The target was the DUF3892 domain-containing protein from Blastochloris viridis.

Target sequence: MAEYQVTHIRLSNGTTHQHITQLAIGGQWYTRQQVVDFIRSGHSFYTQVYGGSKTYLKVVDATPPYVQTFANNTPTDNLLSLPKAA

Starting antibody Fv, with heavy (H:) and light (L:) chains each numbered sequentially: VH: EVQLQQSGAELVRPGASVKLSCTTSGFTGSLALMHWVKQRPEQGLEWIGRLDLIIFETKYDPKFQGKATITVDTSSNTAYLHLSSLTSEDTAVYYCDGFPMSNPVAYWGPGTSVTVSS VL: DIVMTQSPSSLTVTTGEKVTMTCKSSQSLYSEAREKNFLTWYQQKPGQSPKLLIYWATKRASGVPDRFTGSGSGTDFTLSISGVQAEDLAVYYCQNVLHIPETFGAGTKLELK

Backbone model:
């Protein structure tokens, strides 16, 4: 099982987690649905500020499903705080 | 579909080095991890290490530090296991094992037999 | 170094019987942050490469029959086969996939009487 840092996000017309359309891992872009599928397949994704601890992504079962970071079973905004690309 | 092909059997002398290959179709587009696993005759599985194909990071069992080196050539979809300073303890079948990004399935290669004899 | 201990080393059974084997790790394989147990089970038939059976301790891989059930948490894990069939004769390995090195257990060999 692998563990990957998300470094950047892309958003559609909006500013919430549901509007994240793509996530950058290892210099490559993946769609939200790809990352959902990767998490469901056993891989982990996290955000990490320099010198900080890892905060892991979970799938939120909505229609369509999306991803969000959680700490101590509490949703966080770490993913939305990442650099945004065009 | 991921399919793994491994290089042919090797018969080598003590002190030599060998380079084993594992070639995939879909290597850069579908696999997340490539593991290397050793199995000595009539014995269990030993994890050597892994290559992360997304971020190009390697991790090793400390027992294989200095013995084994994992590399990749993305232009040919081929991962390599380099074994150095061979001894009789290195006589084994060496498997590559591909783990995809999108499926909870492991794709094991057929293994490469390495025999170290004087 | 994480140690993976499988028991028993071998089992001899009759087809149709229920088989249970265990795997103990020297360290917890449960990740609180990810809420999963990072323990994998493999099947290796004679002369063949290993095959993934179970991941996250309890999830069957694609194409694995329902008679294979993984259970357990933390340090103690179990693989059960309900109604063993002739094609289930193999060595079964557990593997830690949380900690480096990703150590395998020594295996449990399943044989027919």

All structures and effects of edits were computed predictions, and none was measured.

Trial 1 was H:R50V+H:M101N, a variant dropped because it was predicted to bind far worse. H:M101 in CDR-H3 had rested against the target's aromatic Y4, Y30 and F38, while H:R50 in CDR-H2 had only grazed target M1. The variant could not be placed reliably. A short, polar asparagine may have covered the aromatic patch poorly, but its effect could not be separated from the loss of the arginine.

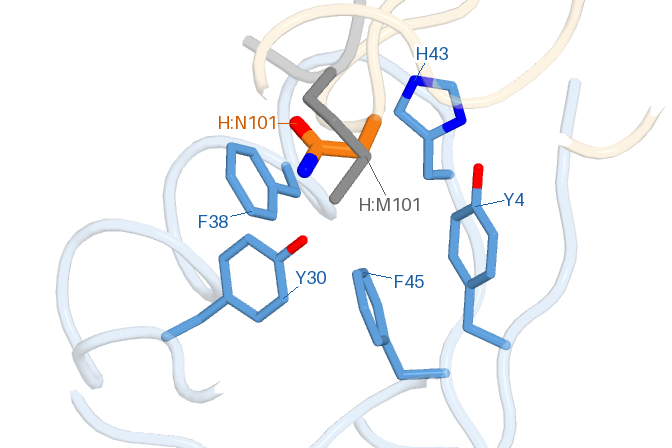
H:M101N laid onto the earlier pose, with the old side chain gray, the new one orange and target Y4, Y30, F38, H43 and F45 blue. Dashes in these pictures mark polar contacts in a single prediction; the text follows the consensus of the predictions, so the two can differ.

In trial 2, following H:L33R+H:P104E, predicted affinity fell sharply relative to the running best. H:L33 in CDR-H1 had lain against target M1 and A2, and H:P104 in CDR-H3 against target S41. No dependable pose emerged. Putting charges at these close contacts, or losing the proline's restraint on the loop, could have been responsible.

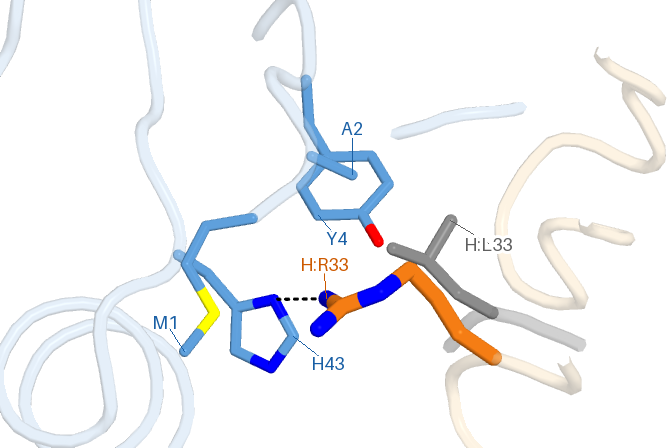
H:L33R with target M1, A2, Y4 and H43.

Trial 3 tried H:F99N+H:S102L on the target: a probable impairment of modelled binding. In CDR-H3, H:F99 had contacted target M1 and H43, whereas the asparagine made no lasting contact. H:L102 preserved the serine's contact with target F38 and its backbone hydrogen bond to S41. Loss of the aromatic ring therefore seemed the likelier cause, although light-chain contacts with target Y56 and M1 also disappeared.

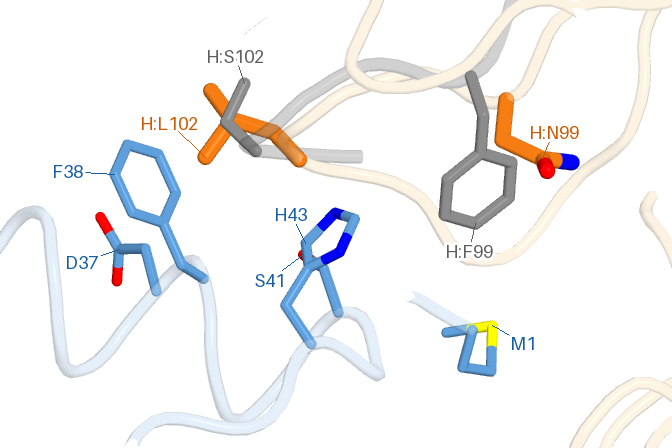
H:F99N+H:S102L with target M1, F38, S41 and H43.

Trial 4 set L:E35W+L:Y55V against the running best, and its predicted binding was about the same. At L:35 in CDR-L1, a salt bridge to target K58 gave way to tryptophan packing against K58 and F70. The framework position L:55 lost its contact with target M1. Either both original contacts were dispensable or the gains and losses offset each other. Neither edit was kept.

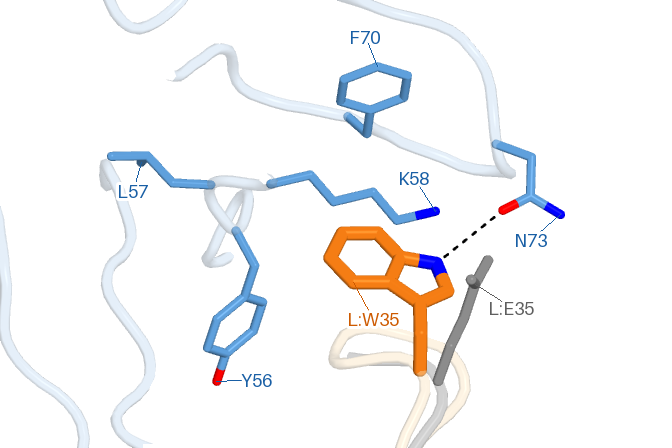
L:E35W with target Y56, K58, F70 and N73.

In trial 5, with H:I55V+H:S102G made, the binder was expected to bind worse. H:V55 in CDR-H2 met target Y4 more fully than the isoleucine had, but H:G102 only skimmed target D37, F38 and S41. Backbone hydrogen bonds from H:102 and H:N103 to target S41 were lost, as was that from H:P100 to target H43. Glycine's flexibility may have loosened this stretch of CDR-H3.

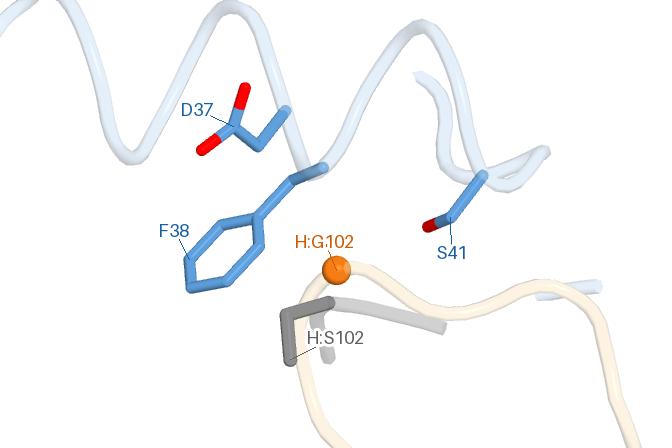
H:S102G with target D37, F38 and S41.

Trial 6, the H:L33P+H:I55D variant, was dropped for weaker predicted binding. H:L33 had covered target M1 and A2, and H:I55 had brushed target Y4 and G26. The new pose was too uncertain to supply contacts. Proline might have distorted CDR-H1, and aspartate might have been costly to desolvate beside the target's tyrosine.

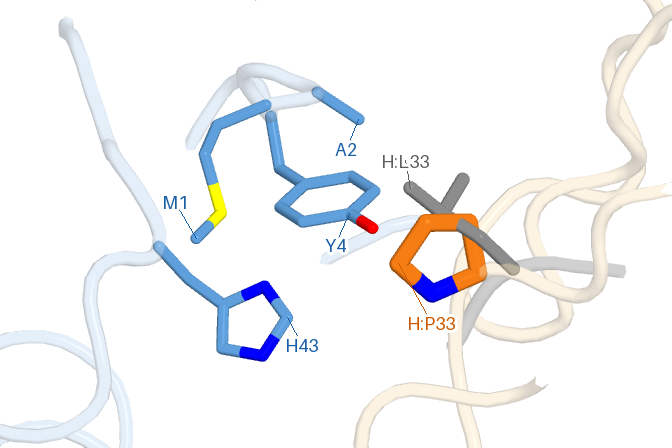
H:L33P with target M1, A2, Y4 and H43.

In trial 7, after H:S102A+L:Y55N, computed affinity stayed near that of the running best. H:A102 gave up contact with target F38 but retained the backbone hydrogen bond to S41, suggesting that the serine hydroxyl was not essential. L:N55 hardly reached target M1, while neighbouring L:W56 picked up target M1 and S41, perhaps compensating. The starting design remained the running best.

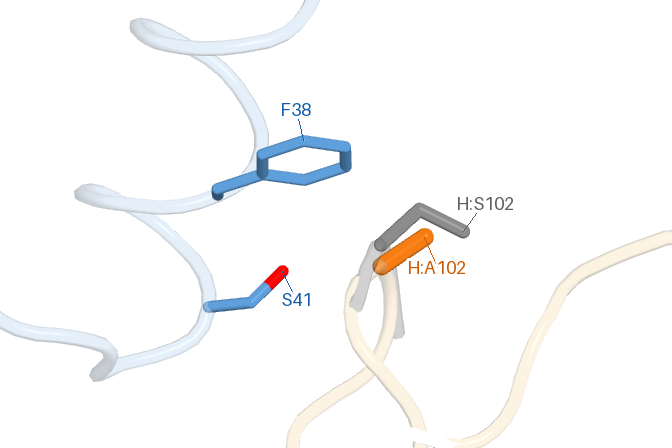
H:S102A with target F38 and S41.

Trial 8 tried H:N103T+L:V97D: a probable improvement in modelled binding. In CDR-L3, a valine at the fringe of target M1 became an aspartate hydrogen-bonded to its backbone. H:T103 lost the asparagine's backbone hydrogen bond to target S41, and L:Y55 gained contact with target G42. An acidic group plausibly suited the target's amino terminus, though neither edit was tested alone. Both were carried forward in the new running best.

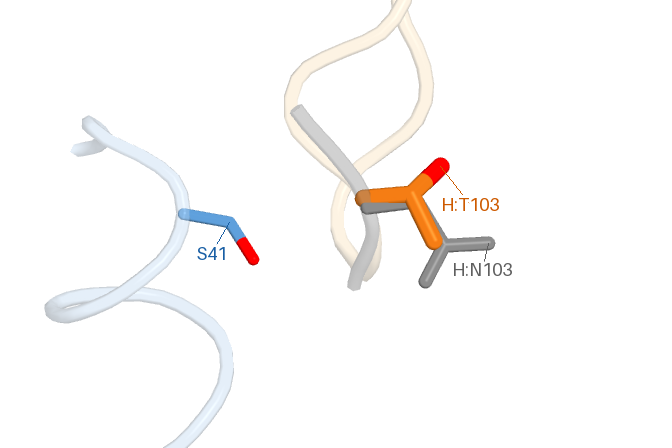
H:N103T with target S41.

Trial 9 compared H:D52G+L:F38D with that design and found its predicted binding inferior. H:D52 in CDR-H2 had both touched and hydrogen-bonded to target Y4, and glycine did neither. L:38 in CDR-L1 stayed peripheral, near target S44 before and M1 after. H:M101 also lost target Y4, and L:R34 lost its salt bridge to target E3. A poorer hold on Y4 was one likely contributor.

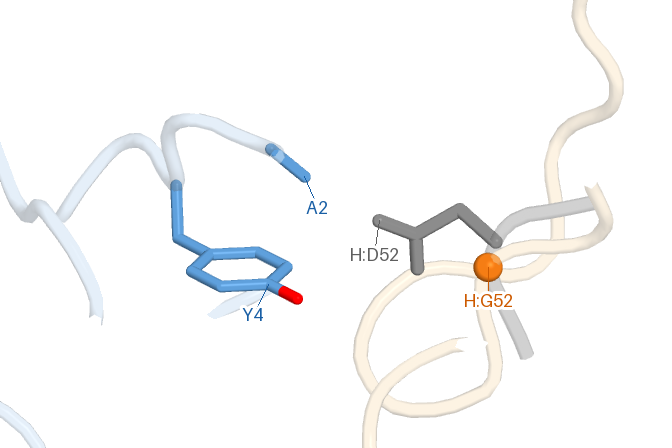
H:D52G with target A2 and Y4.

In trial 10, a binder carrying H:D52E+H:F99Y was predicted to bind less well. H:Y99 kept the ring's contacts with target M1 and H43 and added a hydrogen bond to the S41 backbone. H:E52, however, lost the hydrogen bond to target Y4, and H:P100 lost its bond to target H43. Glutamate kept the charge but may have been too long, or the tyrosine may have displaced CDR-H3.

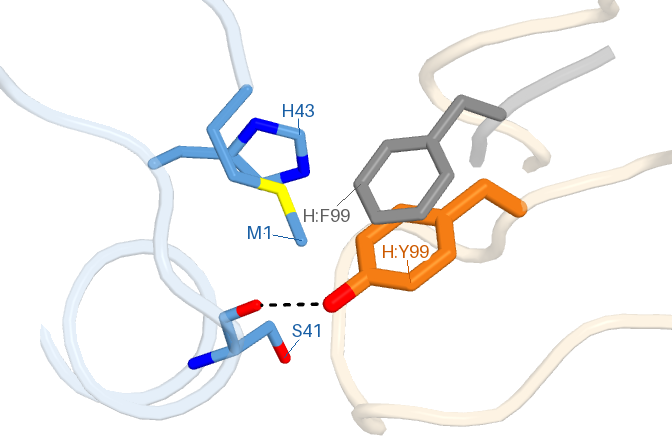
H:F99Y with target M1, S41 and H43.

Trial 11, the H:S102P+L:A33W variant, was discarded because modelled binding was worse. H:P102 kept a backbone hydrogen bond to target S41 but leaned on D37 instead of F38. L:W33 in CDR-L1 contacted target Y56, as the alanine had. The binder shifted on the target, H:P100 and H:M101 lost their backbone bonds to target H43, and H:M101 left target Y4. Either proline's rigidity or tryptophan's bulk could have forced the move.

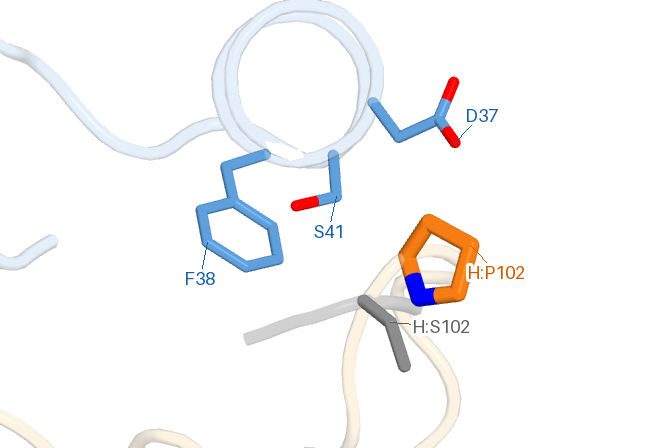
H:S102P with target D37, F38 and S41.

In trial 12, following H:T103R+L:A33W, predicted affinity decreased from the running best. H:R103, like the threonine, only brushed target S41, and L:W33 again met target Y56. The same CDR-H3 contacts with target H43 and Y4 vanished, despite new hydrogen bonds from H:R50 and L:R34. This recurrence cast suspicion on the shared tryptophan without isolating it.

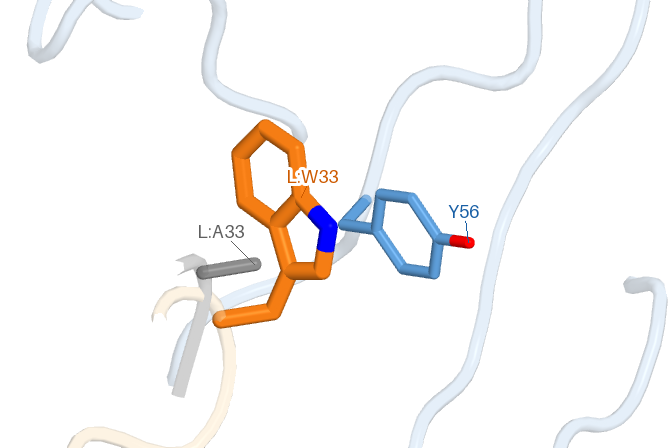
L:A33W with target Y56, the old binder laid onto the new pose.

Trial 13 tried H:I54V+H:M101R: a probable gain in computed affinity. In CDR-H2, H:I54 had contacted target Y4, whereas the smaller valine also reached Y30 and F38. H:R101 gave up the methionine's contacts with target Y4 and H43 but stayed against F38 and hydrogen-bonded to Y30. Elsewhere, H:A32 gained target H43, and H:R50 bonded to the target M1 backbone. Valine may have let the aromatic patch sit closer, with arginine supplying a long aliphatic stem and a polar tip. Both edits entered the running best.

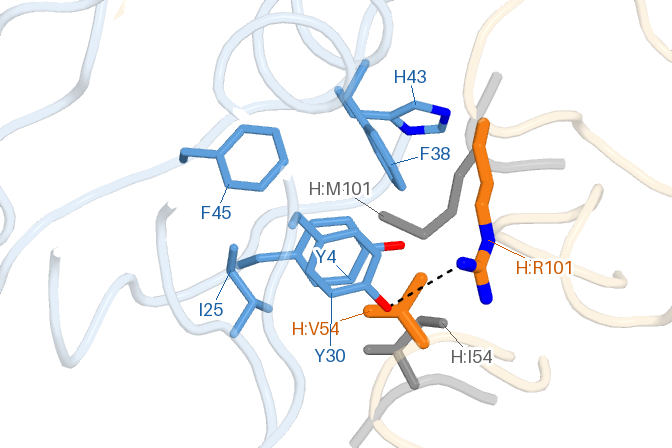
H:I54V+H:M101R with target Y4, Y30, F38 and H43.

Trial 14 set H:A106D+L:F38M against the running best, and its predicted binding was superior. L:F38 had only grazed target S44, while the flexible, nonpolar methionine settled against target M1. H:106 in CDR-H3 had no persistent target contact before or after, so the contacts did not explain any part it played. H:R101 exchanged its bond to target Y30 for backbone bonds to F38 and S41. L:R34 traded its salt bridge with target E3 for a bond to the A2 backbone, and the L:D97 side chain released target M1. Closer packing and the new backbone bonds may have outweighed these losses. Both edits were kept.

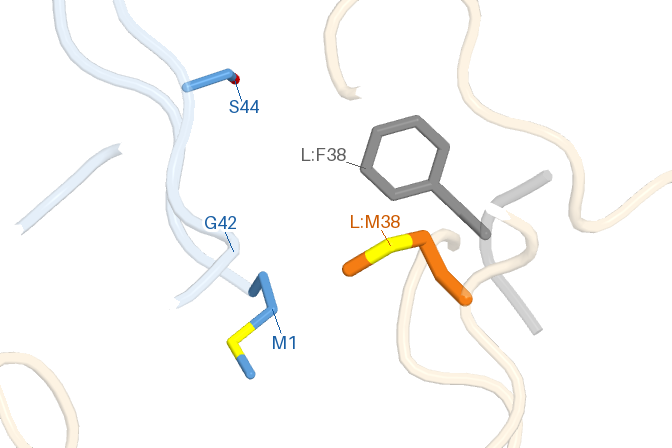
L:F38M with target M1, G42 and S44.

In trial 15, with H:L33R+H:R101S made, the binder was expected to bind far worse. H:R33 retained target M1 but lost the leucine's contacts with A2 and H43. H:S101 still touched target F38, without the backbone bonds to F38 and S41. H:F99 also lost target M1, and H:P100 lost its bond to target H43. The result echoed both the arginine at H:33 in trial 2 and the short polar residue at H:101 in trial 1, so either edit could have contributed.

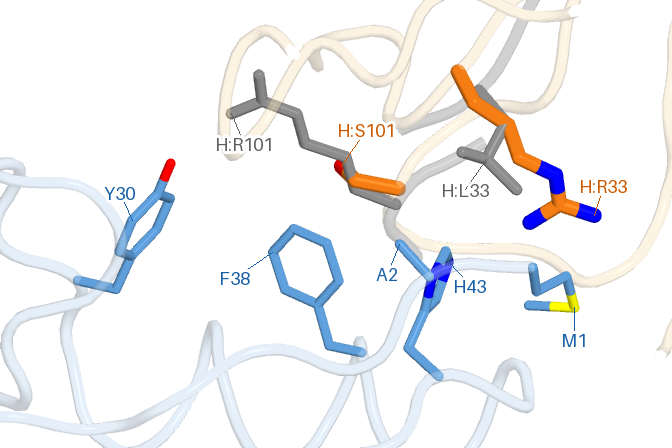
H:L33R+H:R101S with target M1, A2, Y30, F38 and H43.

Trial 16, the H:F99K+H:S102Y variant, was dropped for much weaker predicted binding. H:F99 had rested on target M1, while H:S102 had touched target D37 and made a backbone bond to S41. The variant had no reliable placement. Lysine may have been a poor substitute for a ring beside methionine, and tyrosine may have crowded the target helix.

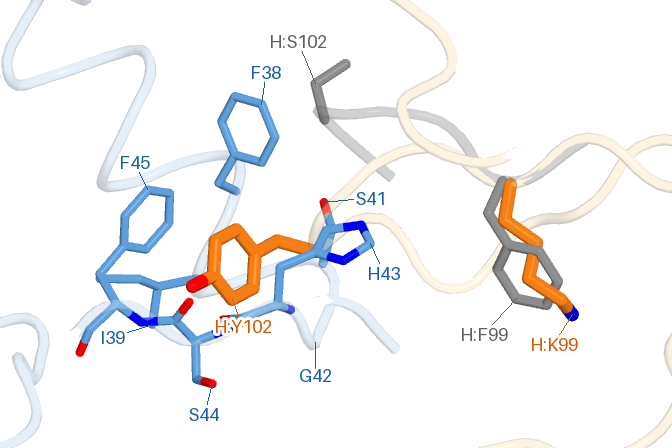
H:F99K+H:S102Y laid onto the earlier pose, with target F38, S41, G42 and H43.

The best design overall came from trial 14 and carried H:I54V+H:M101R+H:N103T+H:A106D+L:F38M+L:V97D. It was predicted to bind far better than the start, with a confidently modelled interface.

Final sequence: VH: EVQLQQSGAELVRPGASVKLSCTTSGFTGSLALMHWVKQRPEQGLEWIGRLDLVIFETKYDPKFQGKATITVDTSSNTAYLHLSSLTSEDTAVYYCDGFPRSTPVDYWGPGTSVTVSS VL: DIVMTQSPSSLTVTTGEKVTMTCKSSQSLYSEAREKNMLTWYQQKPGQSPKLLIYWATKRASGVPDRFTGSGSGTDFTLSISGVQAEDLAVYYCQNDLHIPETFGAGTKLELK

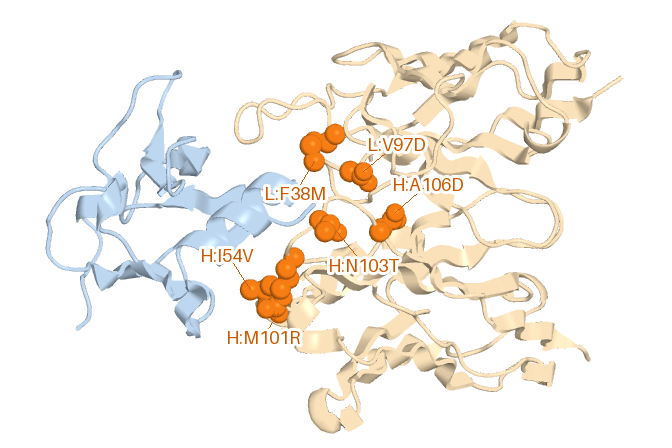
The whole final complex, with the target pale blue, the binder pale orange and side chains that differ from the start as orange spheres.

The predictions favored a binder that surrounded the target's amino-terminal M1 with nonpolar side chains, here H:L33, H:F99 and L:M38, while H:R50 and L:D97 hydrogen-bonded to its backbone. At the target's Y4, Y30 and F38 patch, they favored a short hydrogen-bonding aspartate at H:52, compact hydrophobic residues at H:54 and H:55, and a long side chain at H:101. The CDR-H3 backbone from H:100 to H:103 held target F38, S41 and H43, and serine or alanine appeared to suit H:102. On the light chain, L:R34 and L:W56 covered the region from target R40 to S44, while L:E35 and L:Y55 seemed more open to change.

Because edits came in pairs, each single-position preference remained an inference. The predictions disfavored variants with arginine or proline at H:33, a nonaromatic residue at H:99, a short polar residue at H:101, glycine or glutamate at H:52, or tryptophan at L:33. They also disfavored those with glycine, proline or a bulky residue at H:102. New contacts elsewhere repeatedly failed to rescue predicted binding when the CDR-H3 backbone lost its hold on target H43.